Side-chain substitutions in a minibinder against RuvC

The starting design was a 64-residue minibinder whose two helices lay against a largely helical surface of the crossover junction endodeoxyribonuclease RuvC from a Saprospiraceae bacterium.

Target sequence: MAKIQEKYKILGIDPGTNILGYAIMEVDGSQLKIVTFGVIKLKNEKDHQTKLKEIFLQLQEIVETYQPKHLAIEAPFYAKNPQSLLKLGRAQGVAIAAGITMGLDITEYMPKKIKMSVTGNGNASKEQVSSMLEQLLKVKITTEYLDATDALAVAYCHYNQGLGVALGGKKYNDWSSFITKNKERVSGGTK

Starting binder sequence: SEEEERERRKREAVKRIGEYVIDAYSSLEREYAEEEDPELIAKKNSELTDRIIRVANELLAEAQ

Modelled complex:
Amino acid sequence: MAKIQEKYKILGIDPGTNILGYAIMEVDGSQLKIVTFGVIKLKNEKDHQTKLKEIFLQLQEIVETYQPKHLAIEAPFYAKNPQSLLKLGRAQGVAIAAGITMGLDITEYMPKKIKMSVTGNGNASKEQVSSMLEQLLKVKITTEYLDATDALAVAYCHYNQGLGVALGGKKYNDWSSFITKNKERVSGGTK
Amino acid sequence: SEEEERERRKREAVKRIGEYVIDAYSSLEREYAEEEDPELIAKKNSELTDRIIRVANELLAEAQ
Repeated sequence: MAKIQEKYKILGIDPGTNILGYAIMEVDGSQLKIVTFGVIKLKNEKDHQTKLKEIFLQLQEIVETYQPKHLAIEAPFYAKNPQSLLKLGRAQGVAIAAGITMGLDITEYMPKKIKMSVTGNGNASKEQVSSMLEQLLKVKITTEYLDATDALAVAYCHYNQGLGVALGGKKYNDWSSFITKNKERVSGGTK
Repeated sequence: SEEEERERRKREAVKRIGEYVIDAYSSLEREYAEEEDPELIAKKNSELTDRIIRVANELLAEAQ
């Protein structure tokens, strides 16, 4: 009895406090295509609670519209500015909560893993990532949408992890490996 | 109907989850407002995210 491989969608999220990038990709067997991508702009909100509520509600609308199965989100990366890390963490937490309320499977990825997955270079520039995504996905990312590039990248990274799992037994970075590796970097010194 | 009541419970759970998340991150930001150790902040963010996932799942399950 042959099984028909189902199409599914991945929602990629790059959390920010003034701008949140999102991307929806459709997986159809070995084919991957962009359904949509964009940003949620919060520049003029006076109250951080209002910013977070807007993120929560708009992500729920995106999930209702596109019906993804998975949420791939960039984890707050260690930076020398601890207060920026707190603000990125809260935006991430709100996005994860929105995904949970809609029944999504959630995976966090570290920025270095995402860059490595897209370009083969964990230290790639934003422009290098954008250029590689354009080649891989056969799309043009205009300057207006550069802020959504990281959301596209994390969705692509999640797709690649699914391919690695499907290849059976190959050791790839997974959520647990990301946590262990980055915990050691945070604890024993980081770049 | 039972379906209508279940939907009402789900909407209320979602509202409570949203309020919980916003309050939790506001408190974390306030508690660590002067913290300079990014490793500690990363740990606290991760711990809160894990707790939010747990609380959200519990509230959604109770709304079933």

The binder's first helix ran from target F56 and T101 toward R90 and L86, its connecting loop met target Q83, and its second helix returned past target L85 to I100. All structures and binding effects were computed, and none was tested experimentally. Each design was made from, and compared with, the best so far, termed the working design. Substituted positions always belong to the binder.

The first design combined I17H, at a residue resting on target T101, with A33Y, at a loop residue whose backbone hydrogen-bonded to target Q83. Our calculations indicated that the pair disfavored complex formation. No reliable pose emerged, so neither substitution could be singled out.

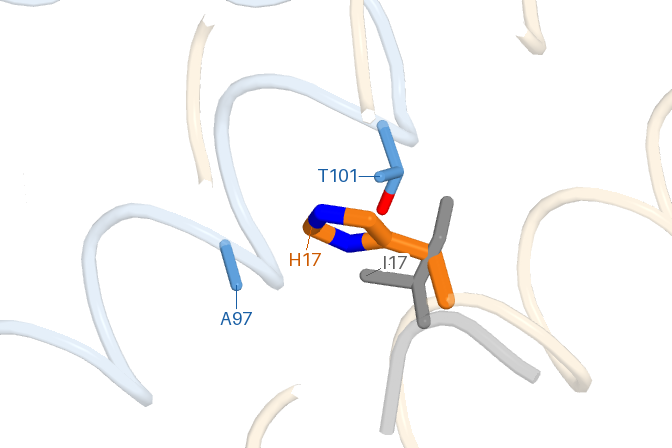
I17H beside target A97 and T101, with the old side chain gray, the new one orange and target residues blue. Throughout, dashed lines are the polar contacts of just the one model drawn; the discussion ignores those that don't recur across predictions.

D23E lengthened a first-helix aspartate that only grazed target Q49. For this binder, the change was predicted to be binding-neutral, and it was not retained. E23 formed a hydrogen bond to Q49, which perhaps offered little over hydrogen bonding to water.

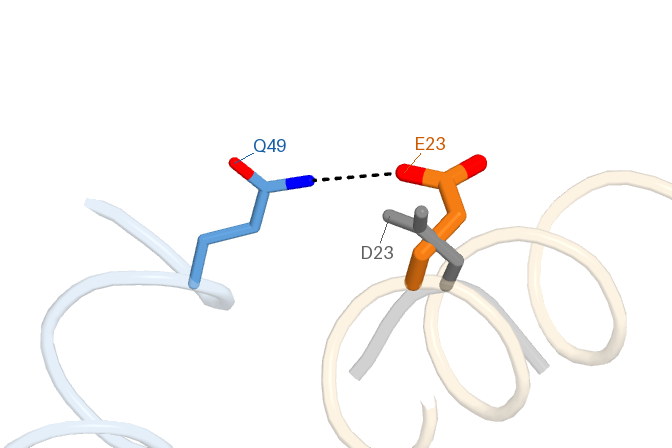
D23E beside target Q49.

E29I replaced the glutamate salt-bridged to target R90, while I52V shortened a second-helix residue at the margin of target A97. In the models this design looked like an even trade and was set aside. I29 packed against R90, and V52 brushed target G93 and A97. Nonpolar contact may have compensated for the lost charge pair.

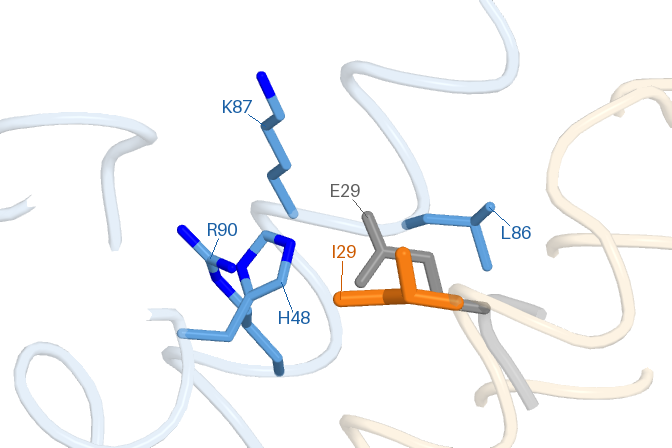
E29I among target H48, L86, K87 and R90.

Y25W enlarged a first-helix ring lying on target R90 and G93, and was paired with A33Y at the loop contact with target Q83. Predicted binding was looser, and the binder could not be placed reliably. Having appeared in both unfavorable designs, A33Y was a plausible cause, but it was never tested alone.

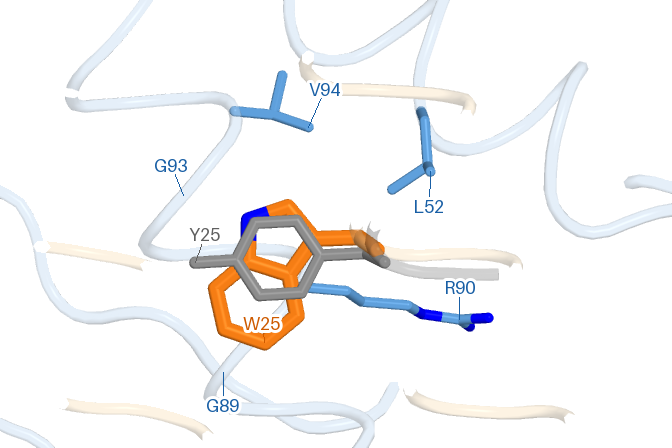
Y25W among target L52, G89, R90, G93 and V94.

I17T altered the contact with target T101, and I41Y replaced a second-helix isoleucine seated among target P82, L85 and L86. Judged against the working design, the pair conferred greatly diminished binding in the calculations. No dependable pose was obtained. Threonine may have offered too little nonpolar surface, or tyrosine too much bulk.

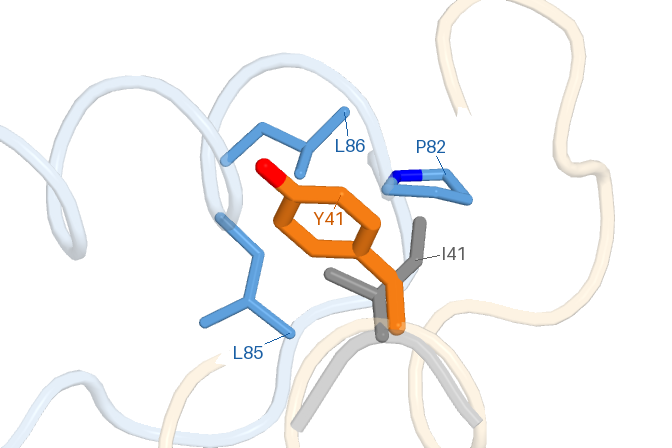
I41Y laid onto the earlier design's pose, with target P82, L85 and L86.

P38Q replaced a proline early in the second helix that scarcely reached target Y78, P82 and L85. Adding it was predicted to make binding much tighter, and this became the working design. Q38 packed against all three residues and hydrogen-bonded to the backbone of target A79. Glutamine probably suited this target loop because it had both the reach and a hydrogen-bond donor, which proline lacks.

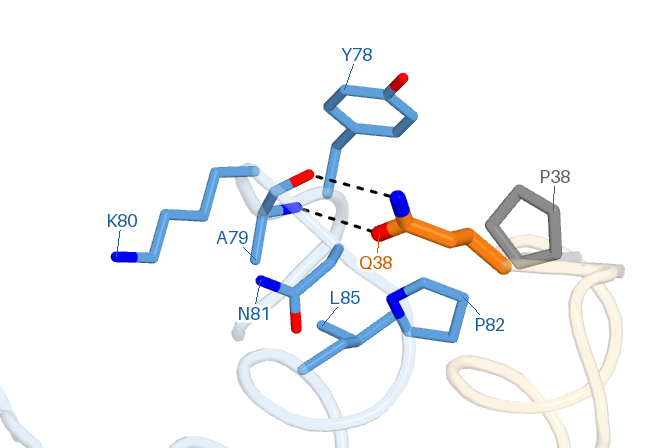
P38Q with target Y78, A79, K80, N81, P82 and L85, the old binder laid onto the new pose.

E29L removed a glutamate that lay against target L86 and paired with R90, while I41V trimmed the contact with target P82, L85 and L86. The calculations indicated that together they disfavored binding. L29 touched target L86 and K87, V41 no longer reached L85, and binder N45 lost its hydrogen bond to the L85 backbone. Binder A42 gained contact with L85, but binder Y32 left L86. Since the salt bridge had earlier been lost without net cost, this rearranged packing seemed the likelier explanation.

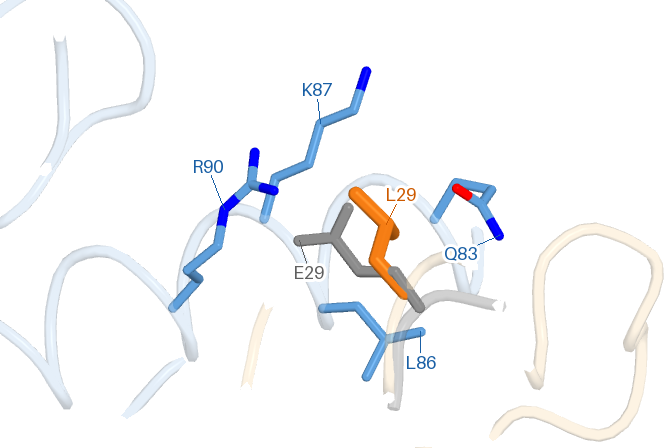
E29L among target Q83, L86, K87 and R90.

T49F and V55W put aromatic rings on the second helix, where T49 touched target I96 and V55 had no consistent partner. For this binder, they were predicted to hinder binding severely. F49 still met I96, W55 stayed off the target, and binder Q38 gained contact with target N81. These contacts did not explain the loss.

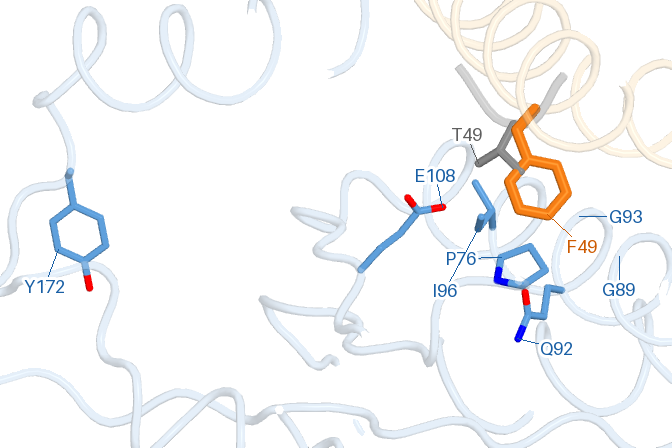
T49F among target P76, G89, Q92, G93, I96, E108 and Y172.

Q38R replaced the glutamine bonded to target A79, and A42Q extended an alanine that skimmed target P76, F77 and L85. The modeled design looked like a large step backward. R38 bonded to the backbone of target K80 instead and kept P82, but gave up Y78 and L85. Q42 packed against L85, while binder V21 and S26 gained contacts with target A97 and Q49, respectively. Losing glutamine's fit at position 38 may have been responsible, although crowding at position 42 could not be excluded.

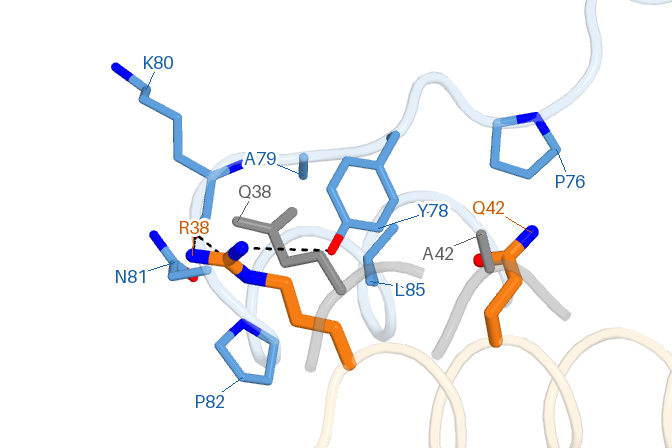
Q38R and A42Q with target P76, Y78, A79, K80, N81, P82 and L85.

V21T introduced a hydroxyl at a first-helix residue resting on target V94, and R54Y changed a second-helix residue with no lasting target contact. This design was predicted to bind more tightly, and both substitutions were carried forward. T21 touched target V94 and A97, Y54 remained unengaged, and binder L28 drew back from target L86. Threonine's valine-like branching probably preserved the fit, but the gain could not be assigned to either change.

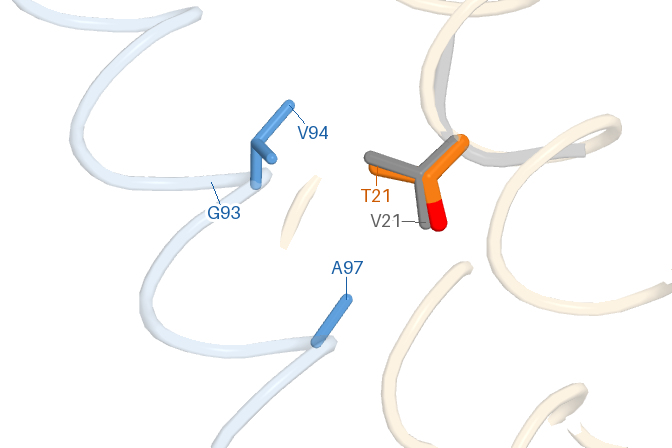
V21T with target G93, V94 and A97, the old binder laid onto the new pose.

E29K reversed the charge of the residue salt-bridged to target R90. Judged against the working design, it conferred sharply diminished predicted binding. K29 hydrogen-bonded to target Q83 and lay along L86, K87 and R90, while binder T49 lost target I96. The lysine's positive charge sat close to that of R90. Because uncharged isoleucine had been tolerated here, repulsion was a better explanation than loss of the salt bridge alone.

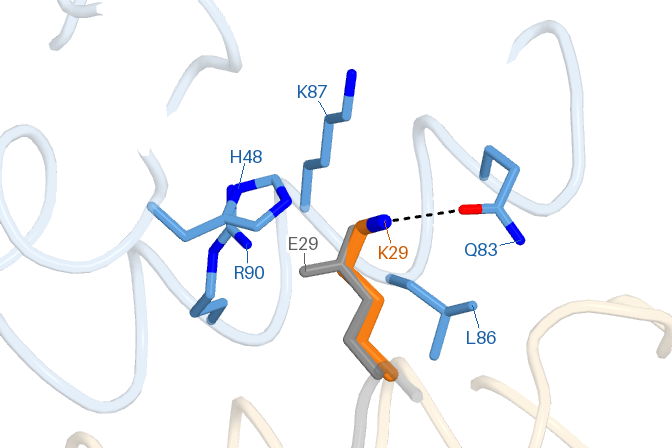
E29K among target H48, Q83, L86, K87 and R90.

S26L replaced a first-helix serine that had initially bonded to target H48 but now had no stable partner, and E36K changed a loop residue just touching target P82. Adding the pair was expected to tighten binding, and both entered the working design. L26 packed against target Q49 and L52, binder E29 gained packing on target R90, and K36 remained peripheral. New nonpolar burial by leucine was the more visible explanation, though it was not isolated.

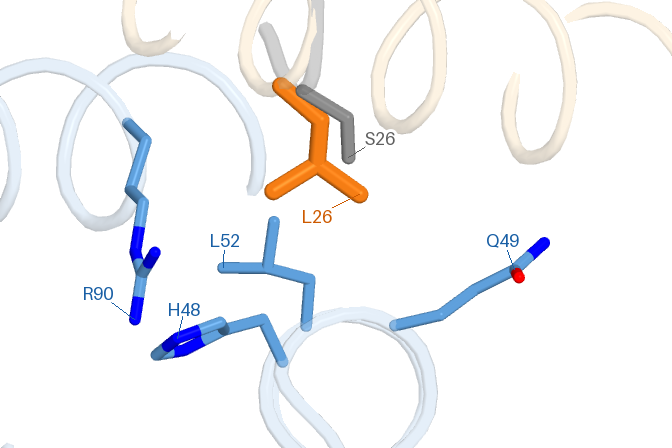
S26L among target H48, Q49, L52 and R90.

V14L enlarged a first-helix valine that contacted target F56 and T101. By calculation, this looked like a step backward. L14 kept only T101, and binder A56 lost target I100, although binder T49 and I53 reached target Y172 and binder D50 formed a salt bridge with target K170. Leucine may have fitted poorly where the compact valine sat, shifting the neighboring helix.

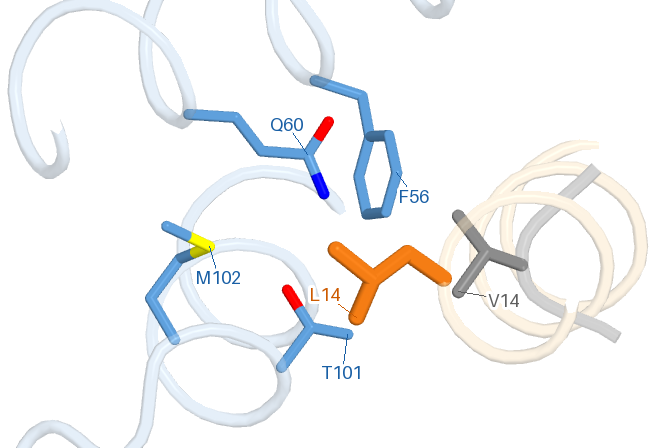
V14L among target F56, Q60, T101 and M102.

N45S shortened the asparagine bonded to the backbone of target L85, and L60K placed a charge where leucine rested on target I100. Modeled binding was far looser. S45 merely grazed target G89, and K60 exchanged packing for a hydrogen bond to the I100 backbone. Either the missing asparagine bond or the lost nonpolar contact could have accounted for the decline.

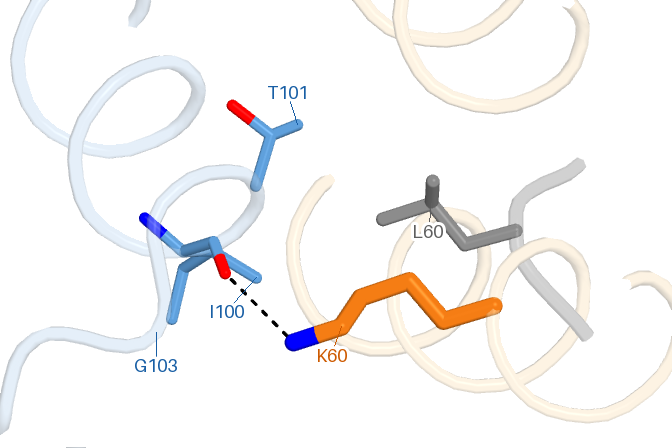
L60K beside target I100, T101 and G103.

L28A truncated a first-helix leucine in slight contact with target L86, and L60F enlarged the residue against target I100. Relative to the working design, the pair conferred much poorer predicted binding, with no trustworthy pose to interpret. Both designs that replaced L60 had fared badly, suggesting a preference for leucine, although each carried a second substitution.

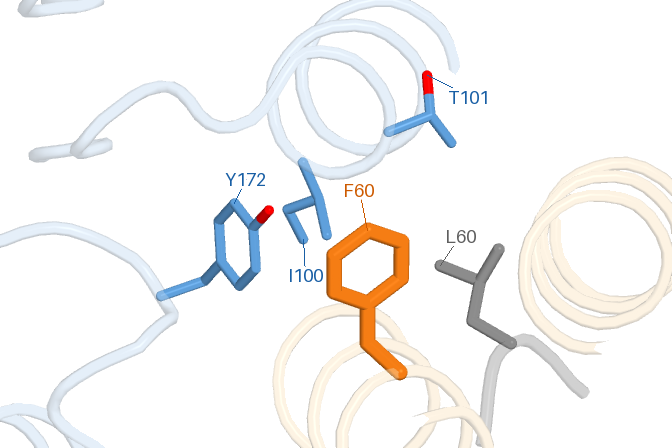
L60F beside target I100, T101 and Y172.

The best design overall carried V21T, S26L, E36K, P38Q and R54Y. It had a confidently modeled interface and was predicted to bind far better than the starting design.

Final binder sequence: SEEEERERRKREAVKRIGEYTIDAYLSLEREYAEEKDQELIAKKNSELTDRIIYVANELLAEAQ

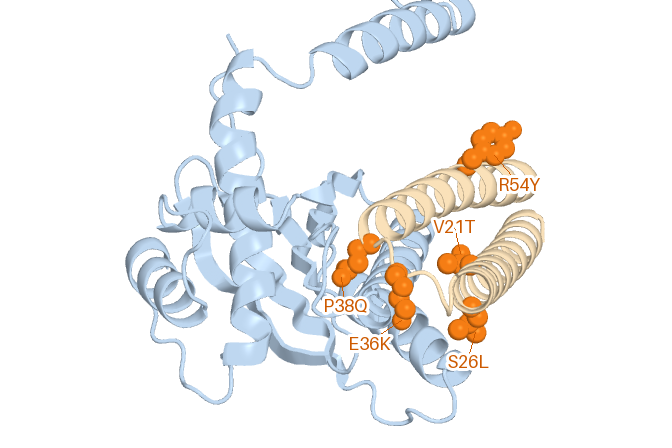
The final complex, with the target pale blue, the binder pale orange and side chains differing from the start as orange spheres.

Taken together, the predictions favored closely fitted nonpolar side chains along the target's helices, with polar groups reaching its backbone. The clearest preference was for binder Q38 against target Y78, A79, P82 and L85. On the first helix, they favored compact V14 against target F56 and T101 and, on evidence from paired substitutions, T21 against target V94 and A97 and L26 against target Q49 and L52. Position 29 accepted glutamate or isoleucine opposite target R90. Binder I17, Y25, A33, I41, N45 and L60 also carried the interface and seemed best retained, though none was varied alone. The models argued against a positive charge beside target R90, leucine at position 14 and, more tentatively, new or larger aromatic rings at positions already touching the target.